Editing an antibody against thiamine biosynthesis protein S

The target was thiamine biosynthesis protein S from Chrysochromulina: MQKQLKILKINGFKCFFQEPFSVLELTNYMGFNKNVIVVDYNGYILEVTSWPKTFLKHNDCLEILSMAGGG

The starting antibody Fv, numbered sequentially along each chain, was: VH: EVQLVESGGGLVQPGGSLRLSCAASGFTFRVYFMHWVRQAPGKGLEWVAYIKLSSGYPSYADSVKGRFTISADTSKNTAYLQMNSLRAEDTAVYYCARDALLRDGDVYYLNLGFLAYWGQGTLVTVSS VL: DIQMTQSPSSLSASVGDRVTITCRASQSIDNLLAWYQQKPGKAPKLLIYSTSNLQSGVPSRFSGSRSGTDFTLTISSLQPEDFATYYCQQAYSTPYTFGQGTKVEIK

Co-folded model of the target and the binder:
Amino acid sequence: MQKQLKILKINGFKCFFQEPFSVLELTNYMGFNKNVIVVDYNGYILEVTSWPKTFLKHNDCLEILSMAGGG
Amino acid sequence: EVQLVESGGGLVQPGGSLRLSCAASGFTFRVYFMHWVRQAPGKGLEWVAYIKLSSGYPSYADSVKGRFTISADTSKNTAYLQMNSLRAEDTAVYYCARDALLRDGDVYYLNLGFLAYWGQGTLVTVSS
Amino acid sequence: DIQMTQSPSSLSASVGDRVTITCRASQSIDNLLAWYQQKPGKAPKLLIYSTSNLQSGVPSRFSGSRSGTDFTLTISSLQPEDFATYYCQQAYSTPYTFGQGTKVEIK
């Protein structure tokens, strides 16, 4: 059974992955503070309640925007 | 810093059971996959199992399916390997290891089975 | 399962030598191959991930390459701390499998 290597873009950077990730799992994995970010999923703002149920697909584009100022 | 510390190794008779622990610190535990990899004395490396810590979903090598169970207690930041029906060929140093988000320039590698962090290992000896 | 055939099983070399270790996958694994270094009594250490990318802190004398299903680890000028056993590992599918290892010894 052949797995497919998948590609997505996060803030313009190419990301390789194989196993399905939800948007919630991805934000956790990358270490974002969920309370201070906005996720643009393929051109649409994705509500936080949808993050656990939205699974990344090949060629998806995410823009992750911080609502908090610098440190 | 990321730290993984295995414990629970020892001498056990064939057919016996043993539970290994992997205590983790220095990172957000639930975010990653935790792996067990073993190495028989004088031999190479053999992947044993992983657990997706966010969901508890496990995967096993064929050599241990039905005998070993990987689990985790996220409240204790600890993964476990329950080993039952032990055989002489299970004699090995058992390492826990964690994946990493890896980056090379503008490219990220997400959860692709590359084992960036390893514990010190714990020895399991199965002998009569 | 994907078999990883590593060669040679051992080699002897002098400080300053160029060392090449090969690993062949039994099927296509894309670029999903890692190289590890292991010294006696120590855990393996990730050197290279995804064929050619150096892990943080790994000296630039280490490099990796691929031709089809053949993968190569090269040490351009062997140093005293490089005497160790090297393993390849495919990360394409479970069970993740390792090559048999290549022991690099002082000549």

All structures and changes in binding described here were computer predictions, not laboratory measurements.

The first variant carried light L32->M, in CDR-L1, where the leucine rested against target L5. Predicted affinity fell sharply. The antibody could no longer be placed on the target with confidence, so there were no new contacts to interpret. A flexible, unbranched methionine may have fitted beside target L5 less well than a compact, branched side chain.

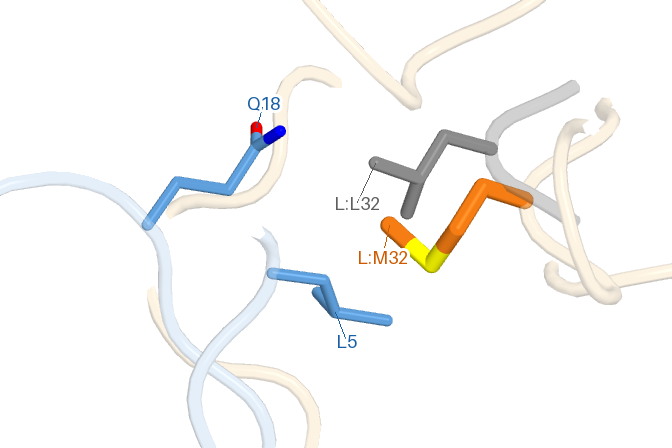
Light L32->M near target L5 and Q18, with the old side chain in gray, the new one in orange and target residues in blue. Here and below, any dashes link polar atoms that lie close in one sampled model; a bond that most other predictions lack is treated as absent in the text.

Light L32->H replaced the same leucine, the neighbor of target L5, with a polar ring. This variant scored far below the starting design, and its binding mode was uncertain. Histidine was probably a poor match in both shape and polarity for an aliphatic partner.

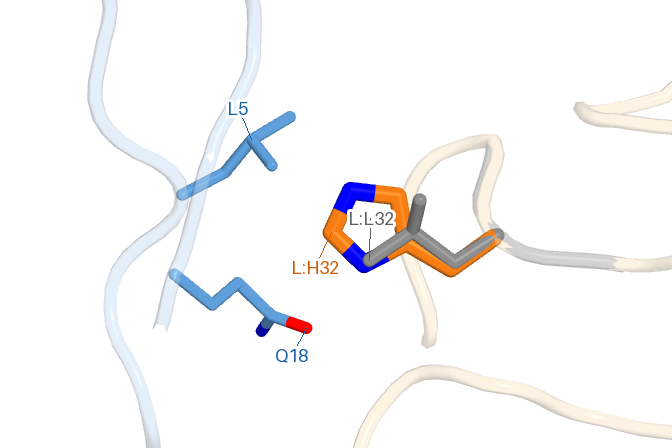
Light L32->H in an overlay of the two designs, with target L5 and Q18.

Heavy V31->Q, K52->Y and V107->Q were tried together. Heavy V31 had touched target N28 and Y29, heavy K52 had formed a salt bridge with target E25, and heavy V107 had leaned on target F16. The modelled interaction got much weaker, and no reliable arrangement emerged. Losing the charge pair or making the hydrophobic contacts polar could each have been responsible.

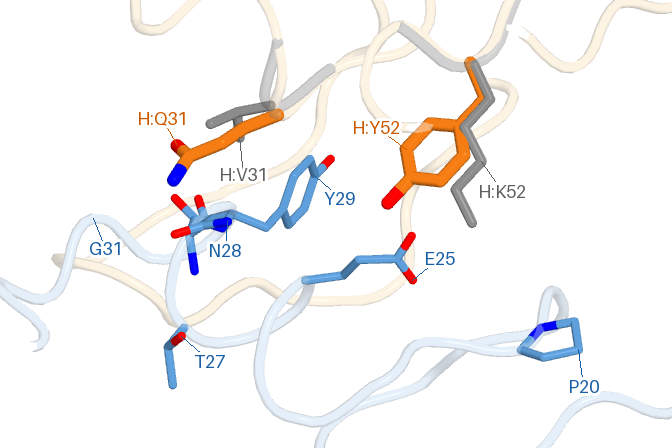
Heavy V31->Q and K52->Y in an overlay, with target residues including P20, E25, N28 and Y29.

Light D30->M changed a CDR-L1 aspartate that only grazed target L5. The edit was predicted to impair binding. Methionine might seem a natural partner for a leucine, but the complex was too uncertain for its contacts to explain the result.

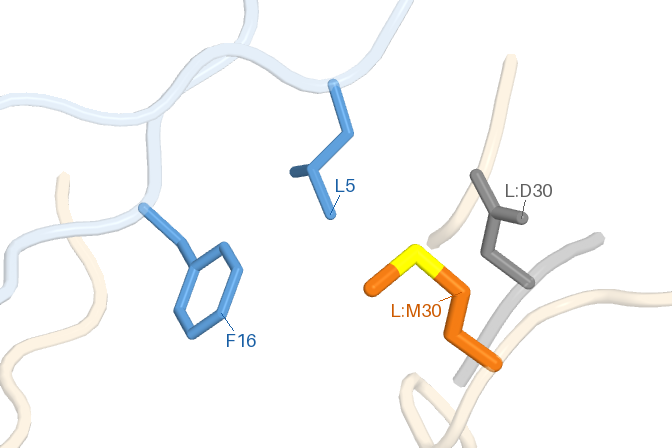
Light D30->M beside target L5 and F16.

The next variant combined heavy Y32->F, Y50->F and V107->L. The old residues had, respectively, pressed against target Y29, brushed target E19 and contacted target F16. It scored below the starting design and had no dependable placement. The missing hydroxyls or the longer aliphatic side chain may have mattered, although their effects could not be separated.

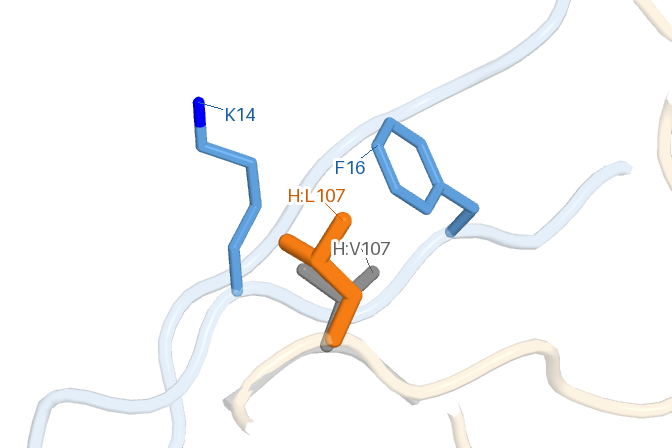
Heavy V107->L beside target K14 and F16.

Heavy A100->L enlarged a CDR-H3 residue whose backbone was hydrogen bonded to target Y29. It was predicted to be very harmful, and the position of the antibody became unclear. A backbone bond needs a close approach, and the likely problem was too little room for a bigger side chain.

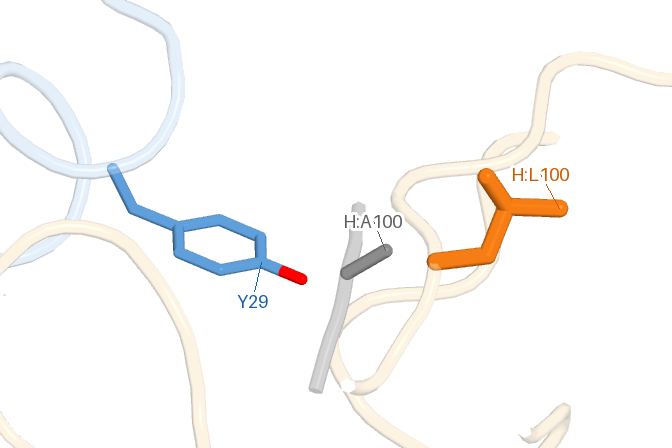
Heavy A100->L next to target Y29.

Heavy L112->V shortened a CDR-H3 side chain that lay against target L5, F16, F17 and Q18. Predicted affinity rose, and this became the best design so far. The valine kept its contacts with target L5 and F16 while the antibody shifted. Heavy Y50 settled against target Q18, heavy K52 against target E25, and heavy Y57 hydrogen bonded to target K3. Some contacts were given up, including the backbone bonds from heavy A100 to target Y29 and from heavy D106 to target K14. The smaller residue may have allowed a position that engaged CDR-H2 more fully.

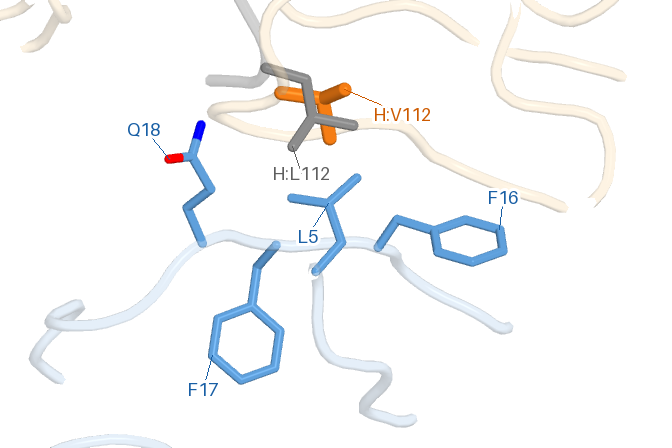
Heavy L112->V among target L5, F16, F17 and Q18.

With heavy V112 carried forward, the next variant added heavy V31->I, S54->T and Y57->H. Heavy V31 had touched target Y29, heavy S54 had hydrogen bonded to target E25, and heavy Y57 had bonded to target K3 while resting on target P20. Predicted affinity fell steeply, leaving no trustworthy structure. Extra bulk near the target helix, or a histidine too short to reach target K3, could have contributed.

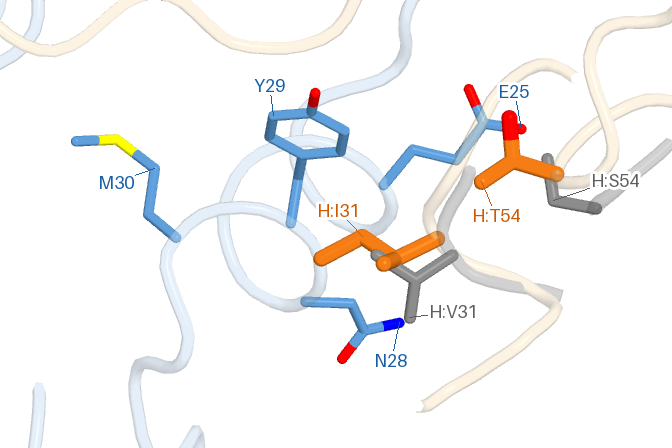
Heavy V31->I and S54->T in an overlay, with target E25, N28, Y29 and M30.

Heavy A100->T altered an alanine that by now made only glancing contact with target Y29. The variant scored far below the best design so far. Threonine made no better contact, and neighboring heavy D99 lost its hydrogen bond to target Y29. Heavy Y50 and K52 also lost their recently gained packing, though heavy D106 regained its backbone bond. Together with the leucine result, this suggested that the position needed a very small side chain.

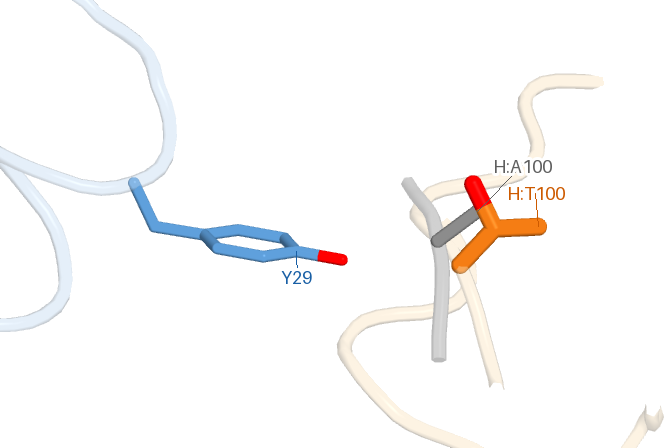
Heavy A100->T next to target Y29.

Heavy Y108->G, heavy N111->L and light Y92->S came as a set. Heavy Y108 had covered target F13 and C15 and paired its backbone with target K14 and F16. Heavy N111 had hydrogen bonded to target Q18 amid target F17, F21 and Y29, while light Y92 had bonded to target Q4 and the backbone of target L5. The modelled interaction got far weaker, and no binding mode could be assigned with confidence. One plausible contributor was glycine, which removed a ring and could have loosened the pairing with the target strand.

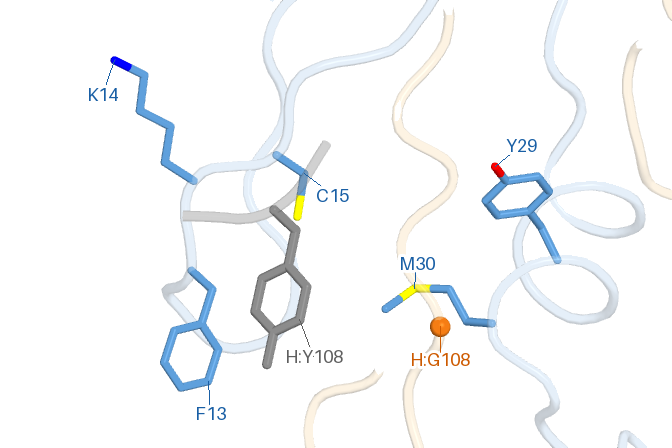
Heavy Y108->G in an overlay, with target F13, K14, C15, Y29 and M30.

Light S93->V replaced a CDR-L3 serine that hydrogen bonded to target Q2 and lay against target Q2 and Q4. The edit was predicted to improve binding and joined heavy V112 in the best design so far. The valine itself only skimmed target M1 and K3, but the antibody moved again. Heavy F33 met target F21, and heavy L101 and Y108 reached target M30, while heavy Y50, K52 and Y57 gave up contacts. The benefit may therefore have been indirect, through better burial of the target's hydrophobic surface.

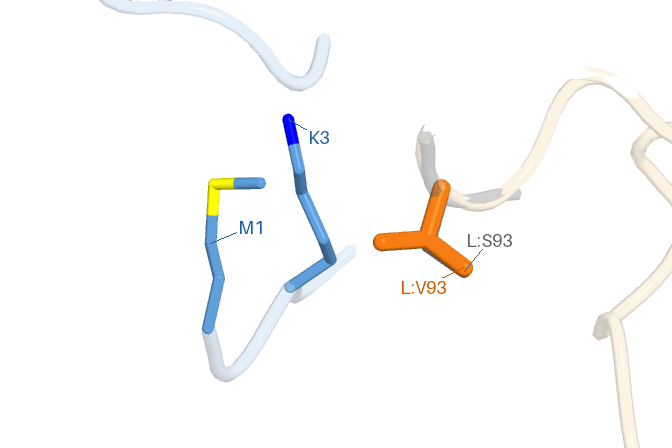
Light S93->V in an overlay, with target M1 and K3.

Heavy R103->H, heavy N111->D and light Y96->V followed. Heavy N111 had hydrogen bonded to target Q18, whereas heavy R103 and light Y96 had only brushed target F13 and E19, respectively. The combination was predicted to be very harmful. The aspartate touched target F17, Q18 and F21 and bonded to the backbone of target Q18 and E19, but the histidine and valine held no consistent contact. Partly burying a negative charge near target E19 may have been costly, although no edit could be singled out.

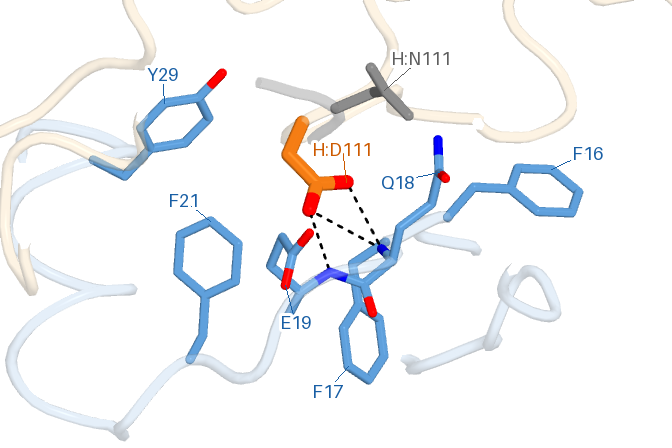
Heavy N111->D among target F16, F17, Q18, E19, F21 and Y29.

Heavy Y32->D exchanged a CDR-H1 ring that sat against target Y29 for a short acid. Predicted affinity fell a long way. The aspartate still touched target Y29, but heavy D99 lost both its hydrogen bond and its packing there. A second carboxylate close to heavy D99 may have disturbed the arrangement around this target tyrosine, and it offered less surface than the ring had.

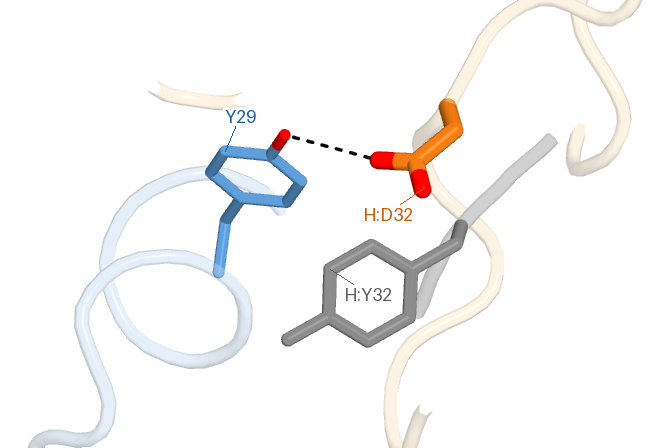
Heavy Y32->D next to target Y29.

Another variant combined heavy N111->G, light L32->I and light Y92->Q. Heavy N111 had hydrogen bonded to target Q18, light L32 had touched target L5, and light Y92 had made hydrogen bonds with target K3 and Q18. It scored above the best design so far, and all three edits were carried forward. In a shifted complex, the glycine backbone bonded to target Y29, and the isoleucine reached both target L5 and F16. The glutamine lay along target Q4 and paired its backbone with target L5. Heavy F33 and Y50 also closed around target Q18. Glycine may have let CDR-H3 settle differently while isoleucine preserved a branched hydrophobic contact, but the gain could be credited only to the set.

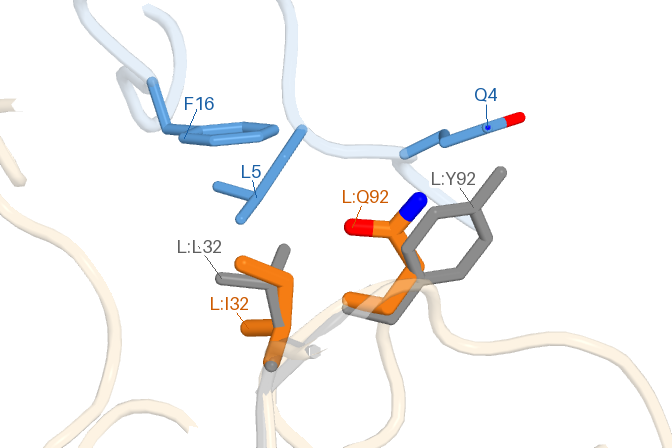
Light Y92->Q and L32->I in an overlay, with target Q4, L5 and F16.

Heavy Y50->N changed the CDR-H2 tyrosine that now lay against target Q18 and hydrogen bonded to it. The modelled interaction got weaker. Asparagine made no lasting contact with the target, and heavy F33 lost its hold on target Q18 too. Although an amide can form hydrogen bonds, this one was probably too short to span the gap.

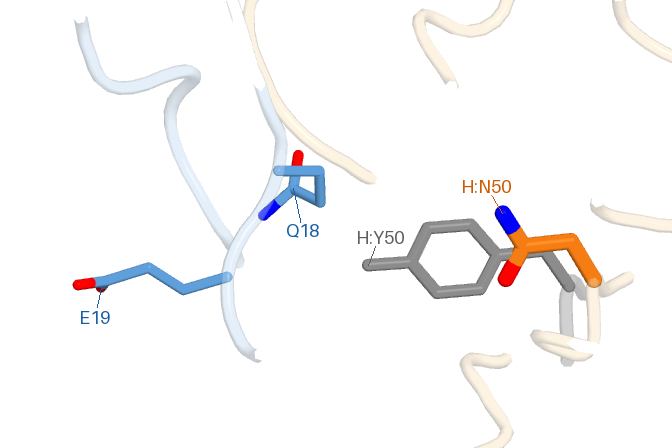
Heavy Y50->N near target Q18 and E19.

Heavy Y108->R replaced the tyrosine that covered target F13 and C15 and shared backbone bonds with target K14 and F16. The edit was predicted to impair binding. Arginine preserved the backbone pairing and the contact with target C15, but not the one with target F13, and farther away heavy Y50 lost its bond to target Q18. The aromatic ring seemed to add something that strand pairing alone did not supply.

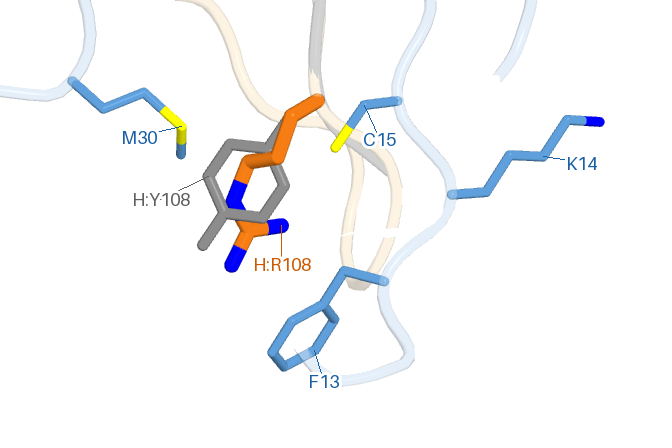
Heavy Y108->R near target F13, K14, C15 and M30.

Heavy Y109->M altered the adjacent tyrosine, which rested on target F16. This variant scored far below the best design so far. Methionine still touched target F16, and heavy Y108 even gained a contact with target M30, so the contacts did not explain the drop. The rigid ring may have helped to hold CDR-H3 in shape.

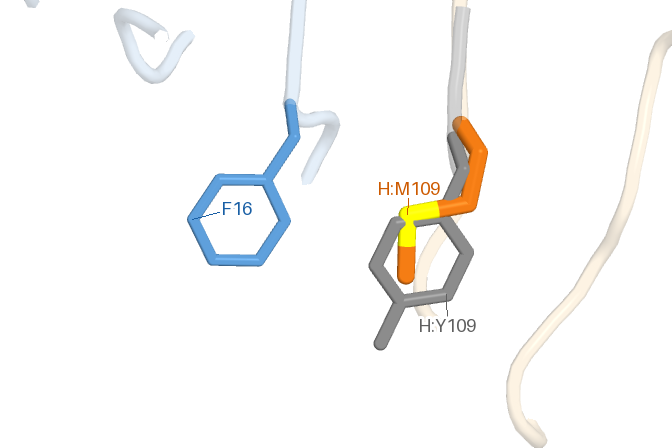
Heavy Y109->M next to target F16.

The best design overall carried heavy N111->G and L112->V with light L32->I, Y92->Q and S93->V. It scored far above the starting design, and its interface was predicted with confidence.

Its sequence was: VH: EVQLVESGGGLVQPGGSLRLSCAASGFTFRVYFMHWVRQAPGKGLEWVAYIKLSSGYPSYADSVKGRFTISADTSKNTAYLQMNSLRAEDTAVYYCARDALLRDGDVYYLGVGFLAYWGQGTLVTVSS VL: DIQMTQSPSSLSASVGDRVTITCRASQSIDNILAWYQQKPGKAPKLLIYSTSNLQSGVPSRFSGSRSGTDFTLTISSLQPEDFATYYCQQAQVTPYTFGQGTKVEIK

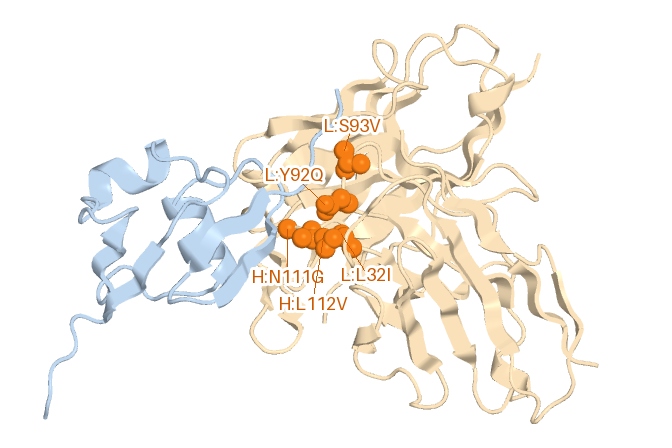
The whole final complex, with the target in pale blue, the antibody in pale orange and the side chains that differ from the start as orange spheres.

The predictions favored a binder whose CDR-H3 ran along the target strand, with heavy Y108 and L110 pairing their backbones with target K14, F16 and Q18. Tyrosines were preferred at heavy 108 and 109, against target F13 and F16, while heavy L110 filled the hydrophobic patch of target C15, F17, F21, Y29 and M30. On the helix, target Y29 was held by the ring of heavy Y32 and by hydrogen bonds from heavy D99 and the CDR-H3 backbone. Heavy Y50 supplied a long hydrogen-bonding side chain for target Q18, and heavy K52 and S54 met target E25.

Compact residues were favored elsewhere: alanine at heavy 100, and valine at heavy 112 and light 93. A branched aliphatic residue at light 32 suited target L5, while glycine at heavy 111 and glutamine at light 92 were supported only as part of a combination. The predictions argued against enlarging heavy A100, putting an acid at heavy 32, removing the rings at heavy 50, 108 or 109, placing methionine at light 30, and using methionine or histidine at light 32.